Side-chain substitutions in a nanobody directed at the sigma factor SigV

The helical surface of the bacterial RNA polymerase sigma factor SigV poses a mixed chemical problem. Valine, leucine and tyrosine side chains lie close to glutamine, aspartate and glutamate, so a binder has to cover nonpolar groups while leaving their polar neighbours with either water or a suitable partner. All structures and binding changes described here are predictions of a computational model, and none has been measured.

Target sequence: MIMNVYLVYQKYNKDFVSFAKSITYNEDRAVDLVQDTYVAALEREEIFANMNEYQIKGWFFTTIKNKNIDNIRKQAKLTYLENDEIFEGYGDFEESAVIRILLEKLPPNNRRVLLLKYKMSLNSSEIGKILGISPSTVRSRLSASLKILKNRLWEE

Starting nanobody sequence: QVQLVESGGGSVQAGGSLRLSCAASGNTSSLKGMGWFRQGPGKEREGVASIIRSIGMTYYTDSVKGRFTISQDNAKNTIYLQMNSLKPEDTAMYFCAGLEGYTRRMLNPEEYDYWGRGTQVTVSS

Predicted starting complex, target first:
């Protein structure tokens, strides 16, 4: 069977939307992200000619992730230039009350780094550029944040 | 070259239903997308619903979600718009449009290459 974008859509669309929800924390943005990925795939469908099913799925997950990272970088650049509004732009994320309570116990700078790392899938160099700090400082804040969260979970 | 012919317009009372059809002819293999657009009195043309023909993925403007359904029959090179729960604000000239490329902006009239002449839909209160 020759895999094409139609068959990928029919078989895996729910998986792609679920993945996009997990990295955007917003259903509308997740749907838009997946739709943009299908358009990109249709524009370049020839790239799939020599790919098996797993390679095509991988291309979709990677492309969804990369487009989300690009969106975050664009939004974070605007937020960095216009004060510290990055969390206001992402404040409409749905998250459990437990996760929200744990994040609120972090110092603001540590919470900022943690959210950029794990919710927005950014690396330490990217986070450093957004926050105006070195990658080593980013890694130190990540480590400190994880220690704080570990201590709070252990107490509870 | 592609020609688009709409049909199914008419007058209906609020809460009623209409089904629009658009038949494409000519070099229809070049069409990647098709859609429905509308223009009310004194308003700019706006997207209503569109579809990517190869995969059947659909797009709707917020004001018609849950009430309108776009569908296609690619063997007949035809799209349909089932319009339910019609409101007076749905009154407009409805146009079929065809798109040869791919775009993220499937509801943006500026993206579309071919246009039908339109069919009038009038919803009385």
């Amino acid at each position: 069977m020759i895999m094409n974008v139609y068959l990928v859509y029919q078989k895996y669309n729910k998986d792609f939307v679920s993945f996009a929800k997990s990295i955007t924390y917003n259903e509308d943005r997740a749907v838009d992200l997946v739709q943009d990925t299908y358009v990109a795939a249709l524009e370049r469908e020839e790239i799939f000619a020599n790919m098996n099913e797993y390679q095509i799925k991988g291309w979709f997950f990677t492309t969804i992730k990369n487009k989300n990272i690009d969106n975050i970088r664009k939004q974070a650049k605007l937020t960095y230039l216009e004060n510290d509004e990055i969390f206001e732009g992402y404040g409409d994320f749905e998250e459990s009350a437990v996760i929200r309570i744990l994040l609120e116990k972090l110092p603001p700078n540590n919470r900022r780094v943690l959210l950029l790392k794990y919710k927005m899938s950014l690396n330490s160099s990217e986070i450093g550029k957004i926050l105006g700090i070195s990658p080593s400082t980013v890694r130190s804040r990540l480590s400190a944040s994880l220690k704080i969260l570990k201590n709070r979970l252990w107490e509870e | 070259q592609v020609q688009l012919v709409e049909s199914g317009g008419g007058s209906v009372q609020a809460g009623g239903s209409l089904r629009l059809s658009c038949a494409a002819s000519g070099n229809t293999s070049s069409l990647k997308g098709m859609g429905w657009f509308r223009q009310g009195p004194g308003k700019e043309r706006e997207g209503v619903a569109s579809i990517i023909r190869s995969i059947g993925m659909t797009y709707y403007t917020d004001s018609v979600k849950g009430r309108f359904t776009i569908s296609q029959d690619n063997a007949k090179n035809t799209i349909y718009l089932q319009m339910n729960s019609l409101k007076p604000e749905d009154t407009a000239m409805y146009f079929c449009a065809g798109l040869e490329g791919y775009t993220r902006r499937m509801l943006n009239p500026e993206e579309y290459d071919y246009w039908g002449r339109g069919t009038q839909v009038t919803v009385s209160s």

Residues are numbered sequentially along each chain, without an antibody numbering scheme. The starting nanobody meets the target through two loops, CDR2 and CDR3. Each variant is made from and compared with the baseline, the best design at that point.

The first variant changes methionine 57 to leucine in CDR2 and arginine 104 to asparagine in CDR3. Met57 rests against target Tyr9, Gln35 and Tyr38, while Arg104 forms a salt bridge with target Asp36. The variant scores far below the baseline, and the model cannot place it reliably. Losing either the flexibility of methionine or the reach of arginine could be responsible.

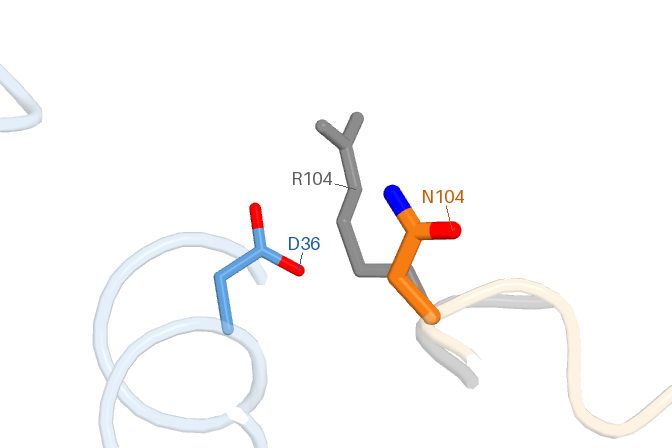
Arginine 104 to asparagine near target Asp36, overlaid on the baseline pose, with the old side chain in gray, the new one in orange and the target in blue. These views use one predicted model apiece and draw its polar contacts as dashes; a bond that most other predictions lack is treated as absent in the text.

The second variant changes tyrosine 102 to leucine in CDR3, where the ring lies against target Leu42 and Glu43. It is predicted to bind worse and has no well-defined binding mode. Leucine is hydrophobic but lacks the flat ring and hydroxyl that probably suit this boundary between nonpolar and acidic residues.

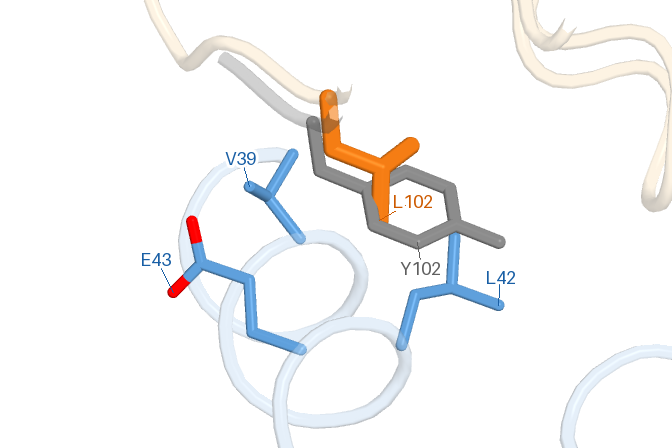
Tyrosine 102 to leucine, with target Val39, Leu42 and Glu43.

In CDR2, serine 54 to isoleucine is combined with isoleucine 55 to valine. Ser54 only grazes target Tyr6 and Leu42, whereas Ile55 sits firmly against both and against Val5. This pair ranks far lower, with no dependable pose. Added bulk at 54 or shortened hydrophobic reach at 55 may spoil the fit.

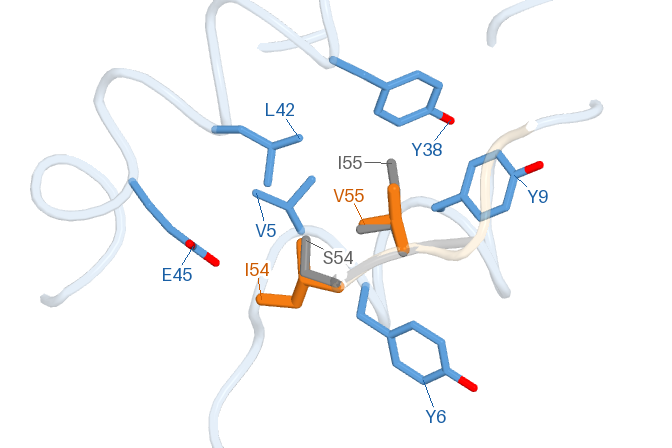
Serine 54 to isoleucine and isoleucine 55 to valine, overlaid on the baseline pose near target Val5, Tyr6 and Leu42.

Tyrosine 102 to arginine replaces the ring beside target Leu42 and Glu43 with a flexible cation. By the model, this variant is far less likely to bind, and its placement is uncertain. Although arginine could in principle pair with Glu43, opposite charge apparently does not make up for the lost ring.

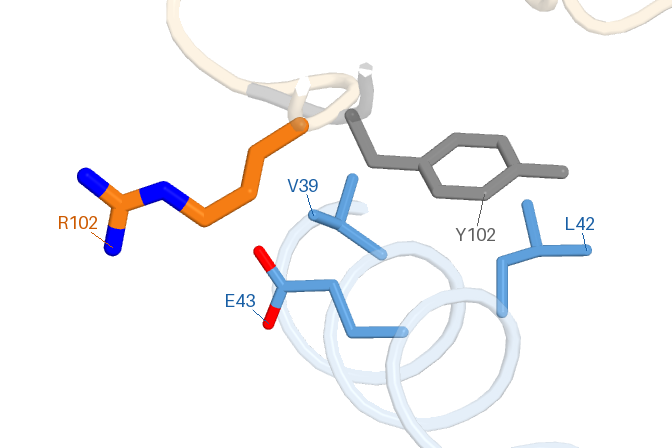
Tyrosine 102 to arginine, overlaid on the baseline pose near target Val39, Leu42 and Glu43.

Isoleucine 55 to tryptophan enlarges the CDR2 side chain that contacts target Val5, Tyr6 and Leu42. The result scores far below the baseline. No convincing complex emerges, which suggests that this hydrophobic patch does not readily accommodate a broad, rigid indole.

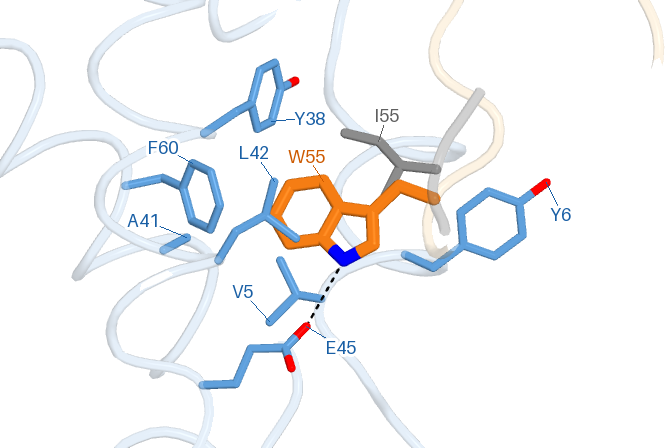
Isoleucine 55 to tryptophan among target residues including Val5, Tyr6, Tyr38 and Leu42.

Another variant pairs isoleucine 55 to proline with tyrosine 102 to glutamate. Both original residues touch target Leu42, with Ile55 also reaching Val5 and Tyr6, and Tyr102 reaching Glu43. It is predicted to bind far worse, and its contacts cannot be assigned. Proline may distort CDR2, and glutamate may be repelled by Glu43.

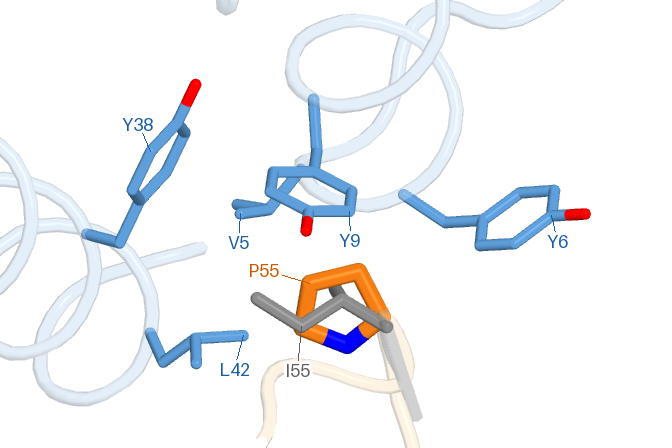
Isoleucine 55 to proline, overlaid on the baseline pose near target Val5, Tyr6 and Leu42.

Serine 54 to leucine is next tested with tyrosine 102 to arginine, altering a light contact with target Tyr6 and Leu42 and a close one with Leu42 and Glu43. The combination ranks far lower and lacks a reliable pose. Arg102 is already strongly unfavorable alone, and Leu54 does not rescue it.

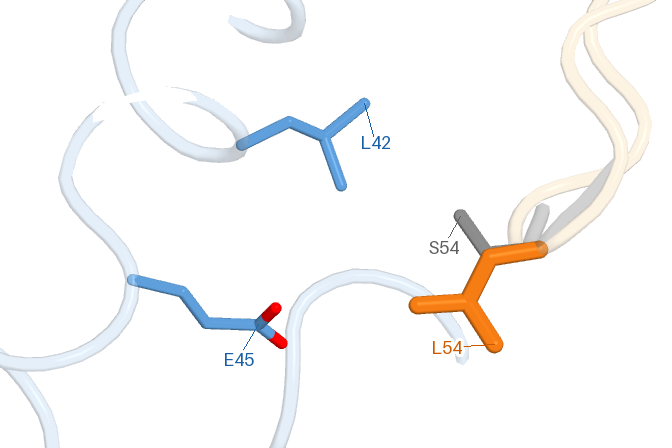
Serine 54 to leucine, overlaid on the baseline pose near target Leu42 and Glu45.

Serine 54 to asparagine and threonine 58 to leucine modify the margins of the CDR2 interface, where Ser54 brushes target Tyr6 and Leu42 and Thr58 just reaches Gln35. This variant scores below the baseline. The model leaves its orientation unresolved, and such slight original contacts do not explain the loss.

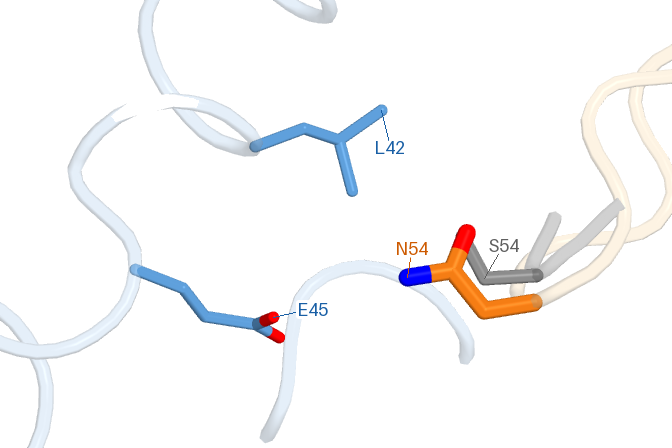
Serine 54 to asparagine, with target Leu42 and Glu45.

Serine 54 to leucine is then made alone, putting a larger, nonpolar group where serine skims target Tyr6 and Leu42. Binding is far less likely by the model, which finds no trustworthy pose. Leu54 is thus unfavorable in its own right, perhaps because the loop needs the small size or hydroxyl of serine.

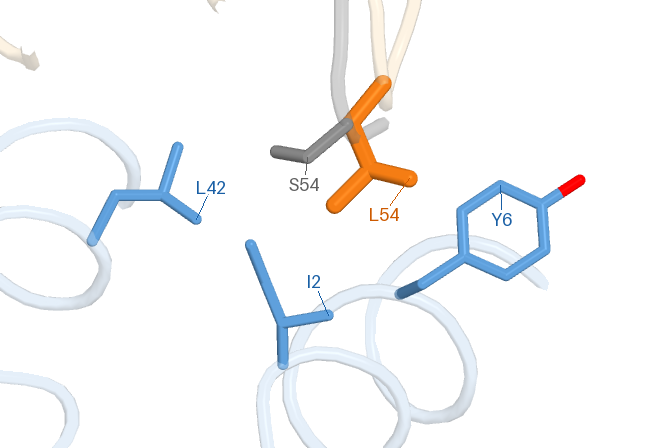
Serine 54 to leucine, with target Ile2, Tyr6 and Leu42.

Isoleucine 55 to asparagine and tyrosine 102 to glutamine put amides in place of side chains that together cover target Val5, Tyr6, Leu42 and Glu43. The variant ranks far lower, without a clear bound arrangement. Amides are costly to remove from water and probably make poor partners for this largely nonpolar surface.

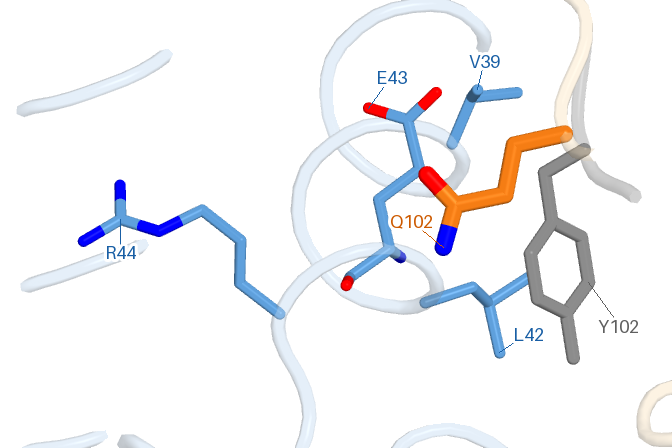
Tyrosine 102 to glutamine, overlaid on the baseline pose near target Val39, Leu42, Glu43 and Arg44.

Serine 54 to glycine accompanies isoleucine 55 to leucine, in the CDR2 segment that meets target Val5, Tyr6 and Leu42 mainly through Ile55. Predicted binding is far worse, and the complex is poorly defined. Glycine may loosen the loop, or the different branching of leucine may fit less well.

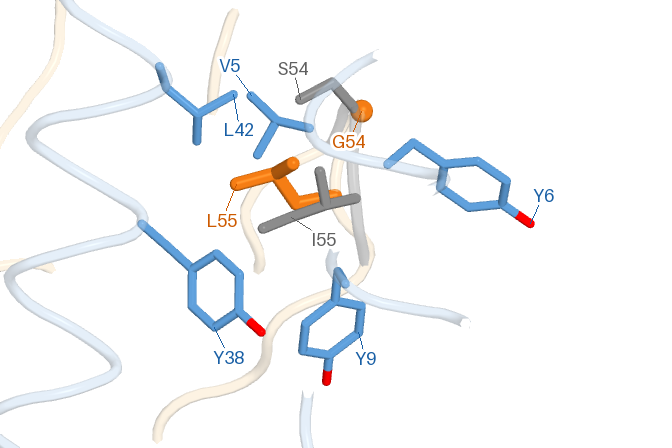
Serine 54 to glycine and isoleucine 55 to leucine, overlaid on the baseline pose near target Val5, Tyr6 and Leu42.

Isoleucine 52 to valine trims a carbon from a CDR2 side chain that presses against target Leu42. This variant scores above the starting design and becomes the baseline. Val52 makes only glancing contact with Leu42, so direct packing does not explain the gain. The smaller residue may let its neighbours settle more comfortably on the target.

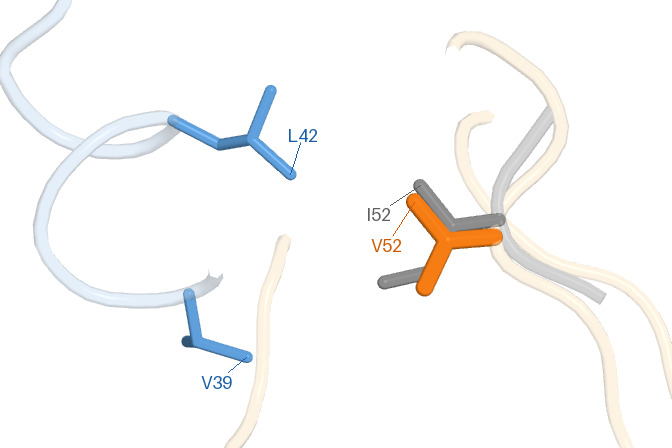
Isoleucine 52 to valine, with target Val39 and Leu42.

With Val52 in place, glycine 56 to phenylalanine in CDR2 is combined with threonine 103 to histidine in CDR3. The original residues lightly touch target Tyr9 and Val39, respectively. The pair ranks far lower and cannot be positioned with confidence. Either ring may crowd the interface, and position 56 may need the backbone freedom of glycine.

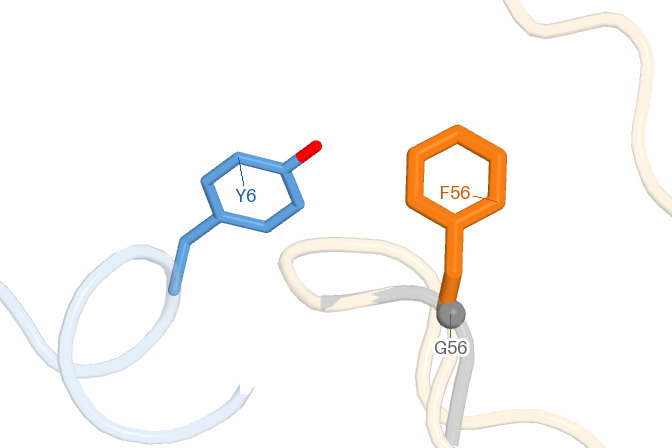
Glycine 56 to phenylalanine, with target Tyr6.

Serine 54 to alanine and tyrosine 102 to tryptophan alter the faint contact with target Tyr6 and Leu42 and the aromatic contact with Leu42 and Glu43. The variant is predicted to bind worse. Trp102 keeps the partners of tyrosine, while Ala54 grazes target Ile2 and Tyr6. These similar contacts leave the decline unexplained, although both substitutions remove a hydroxyl.

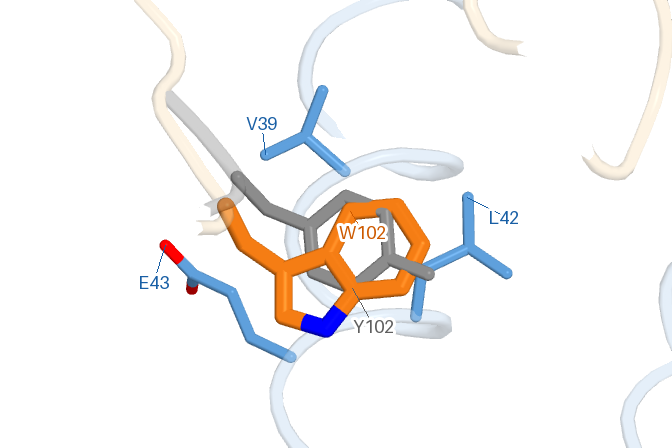
Tyrosine 102 to tryptophan, with target Val39, Leu42 and Glu43.

Glycine 33 to alanine in CDR1 and glycine 101 to arginine in CDR3 affect positions with no persistent target contact. The variant ranks higher, and both substitutions join Val52 in the baseline. Neither new side chain engages the target steadily, so the benefit appears indirect. Replacing glycine could restrain a loop, or arginine could add long-range attraction to the acidic surface.

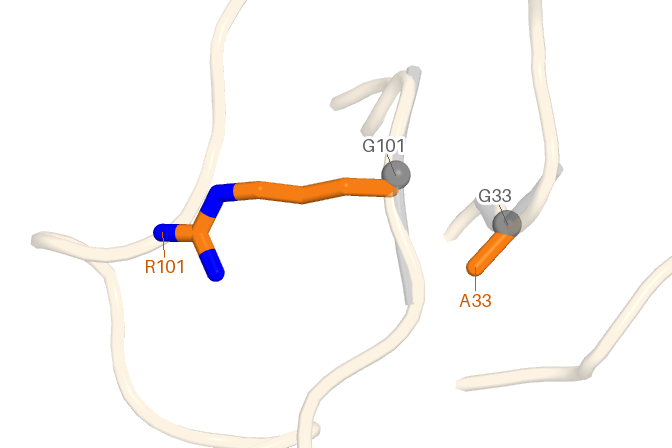
Glycine 33 to alanine and glycine 101 to arginine, with no target residue close enough to draw.

In CDR3, arginine 104 to tyrosine is paired with methionine 106 to phenylalanine. Arg104 lies against target Asp36 and forms the salt bridge, while Met106 has no steady partner on the target. By the model, this variant is more likely to bind, and both substitutions are carried forward. Tyr104 rests on target Asp36 and Val39 and hydrogen bonds to Glu43, and Phe106 also covers Val39. Burial of this valine and the new hydrogen bond plausibly outweigh the lost salt bridge, though neither substitution can be credited separately.

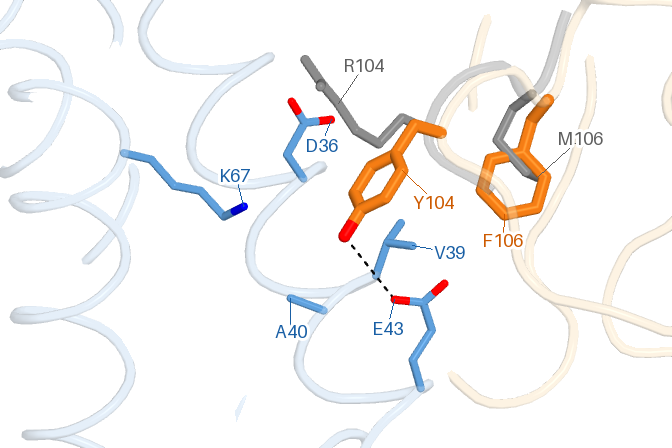
Arginine 104 to tyrosine and methionine 106 to phenylalanine, with target residues including Asp36, Val39 and Glu43.

Isoleucine 55 to phenylalanine and tyrosine 104 to tryptophan enlarge a residue in each contacting loop. In this baseline, Ile55 nestles among target Val5, Tyr6, Tyr9, Tyr38 and Leu42, and Tyr104 spans Asp36, Val39 and Glu43. The variant scores far below it, with no credible pose. Phenylalanine may be too bulky at 55, as tryptophan seems to be, and Trp104 lacks the hydroxyl suited to Glu43.

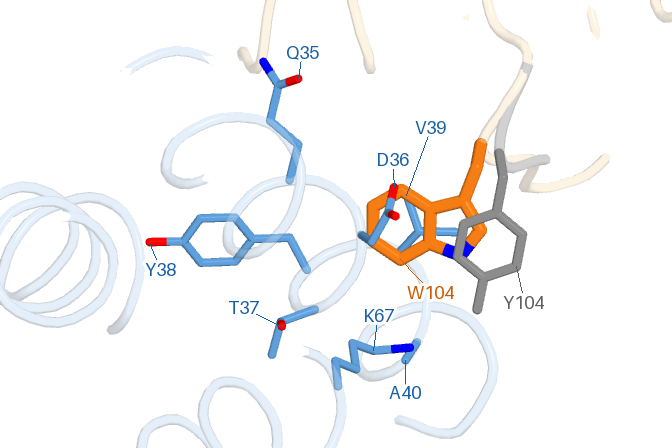
Tyrosine 104 to tryptophan, overlaid on the baseline pose near target Asp36, Val39 and Lys67.

Serine 54 to leucine and isoleucine 55 to leucine address the same cluster, where Ser54 brushes target Tyr6 and Leu42 and Ile55 contacts Val5, Tyr6, Tyr9, Tyr38 and Leu42. This variant is predicted to bind far worse. Leu54 gains no firm contact, and Leu55 loses Val5. Elsewhere, binder Met57 loses its packing against target Tyr9, as does binder Tyr102 against Glu43, suggesting a wider shift in fit. Because Leu54 alone is strongly unfavorable in the starting design, the share due to Leu55 is uncertain.

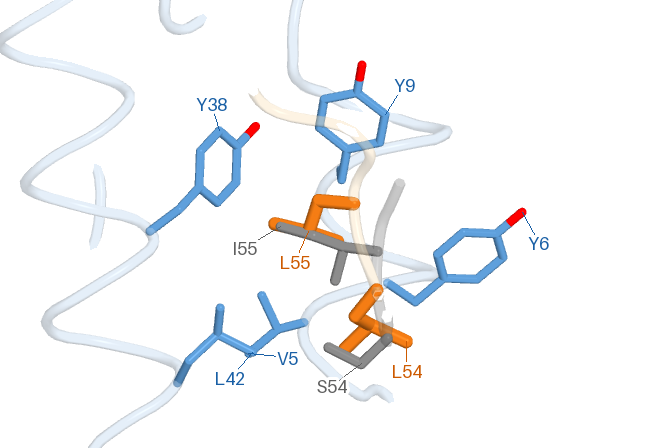
Serine 54 to leucine and isoleucine 55 to leucine, with target Val5, Tyr6, Tyr9, Tyr38 and Leu42.

The best design overall carries Ala33, Val52, Arg101, Tyr104 and Phe106. It ranks far higher than the starting nanobody, and its interface is predicted with moderate confidence.

Final nanobody sequence: QVQLVESGGGSVQAGGSLRLSCAASGNTSSLKAMGWFRQGPGKEREGVASIVRSIGMTYYTDSVKGRFTISQDNAKNTIYLQMNSLKPEDTAMYFCAGLERYTYRFLNPEEYDYWGRGTQVTVSS

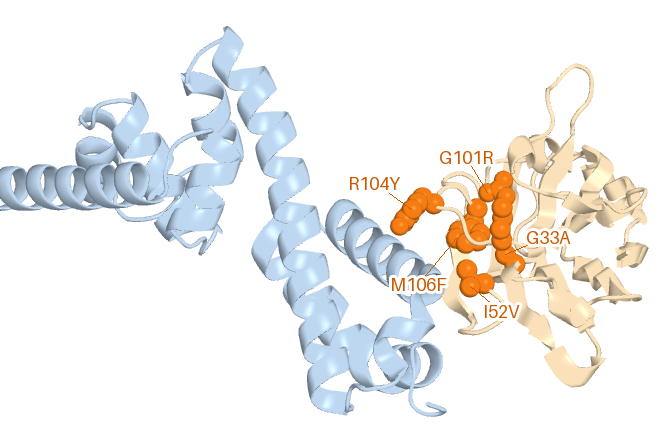
The final complex, with the target in pale blue, the binder in pale orange and side chains that differ from the start as orange spheres.

The predictions favor a binder with closely fitted nonpolar side chains in CDR2 and aromatic ones in CDR3. In CDR2, Ile55 occupies the cluster of target Val5, Tyr6, Tyr9, Tyr38 and Leu42, and the flexible Met57 lies across Tyr9, Gln35 and Tyr38. Target Gln35 also meets the ring of binder Tyr59 and forms a backbone hydrogen bond with binder Thr58. In CDR3, tyrosines suit the border between nonpolar and acidic surface: Tyr102 covers target Leu42 and Glu43, and Tyr104 contacts Asp36, hydrogen bonds to Glu43 and shares Val39 with binder Phe106. Around this core, the model prefers valine to isoleucine at 52, and the pair Ala33 and Arg101 to the original glycines.

The clearest substitutions to avoid, each tested alone, are leucine at 54, tryptophan at 55, and leucine or arginine at 102. Evidence against the others comes only from combinations, but every variant that alters Ser54, Ile55, Gly56, Met57, Thr58 or Tyr102 ranks lower. The predictions therefore favor preserving these residues while extending aromatic coverage around target Val39.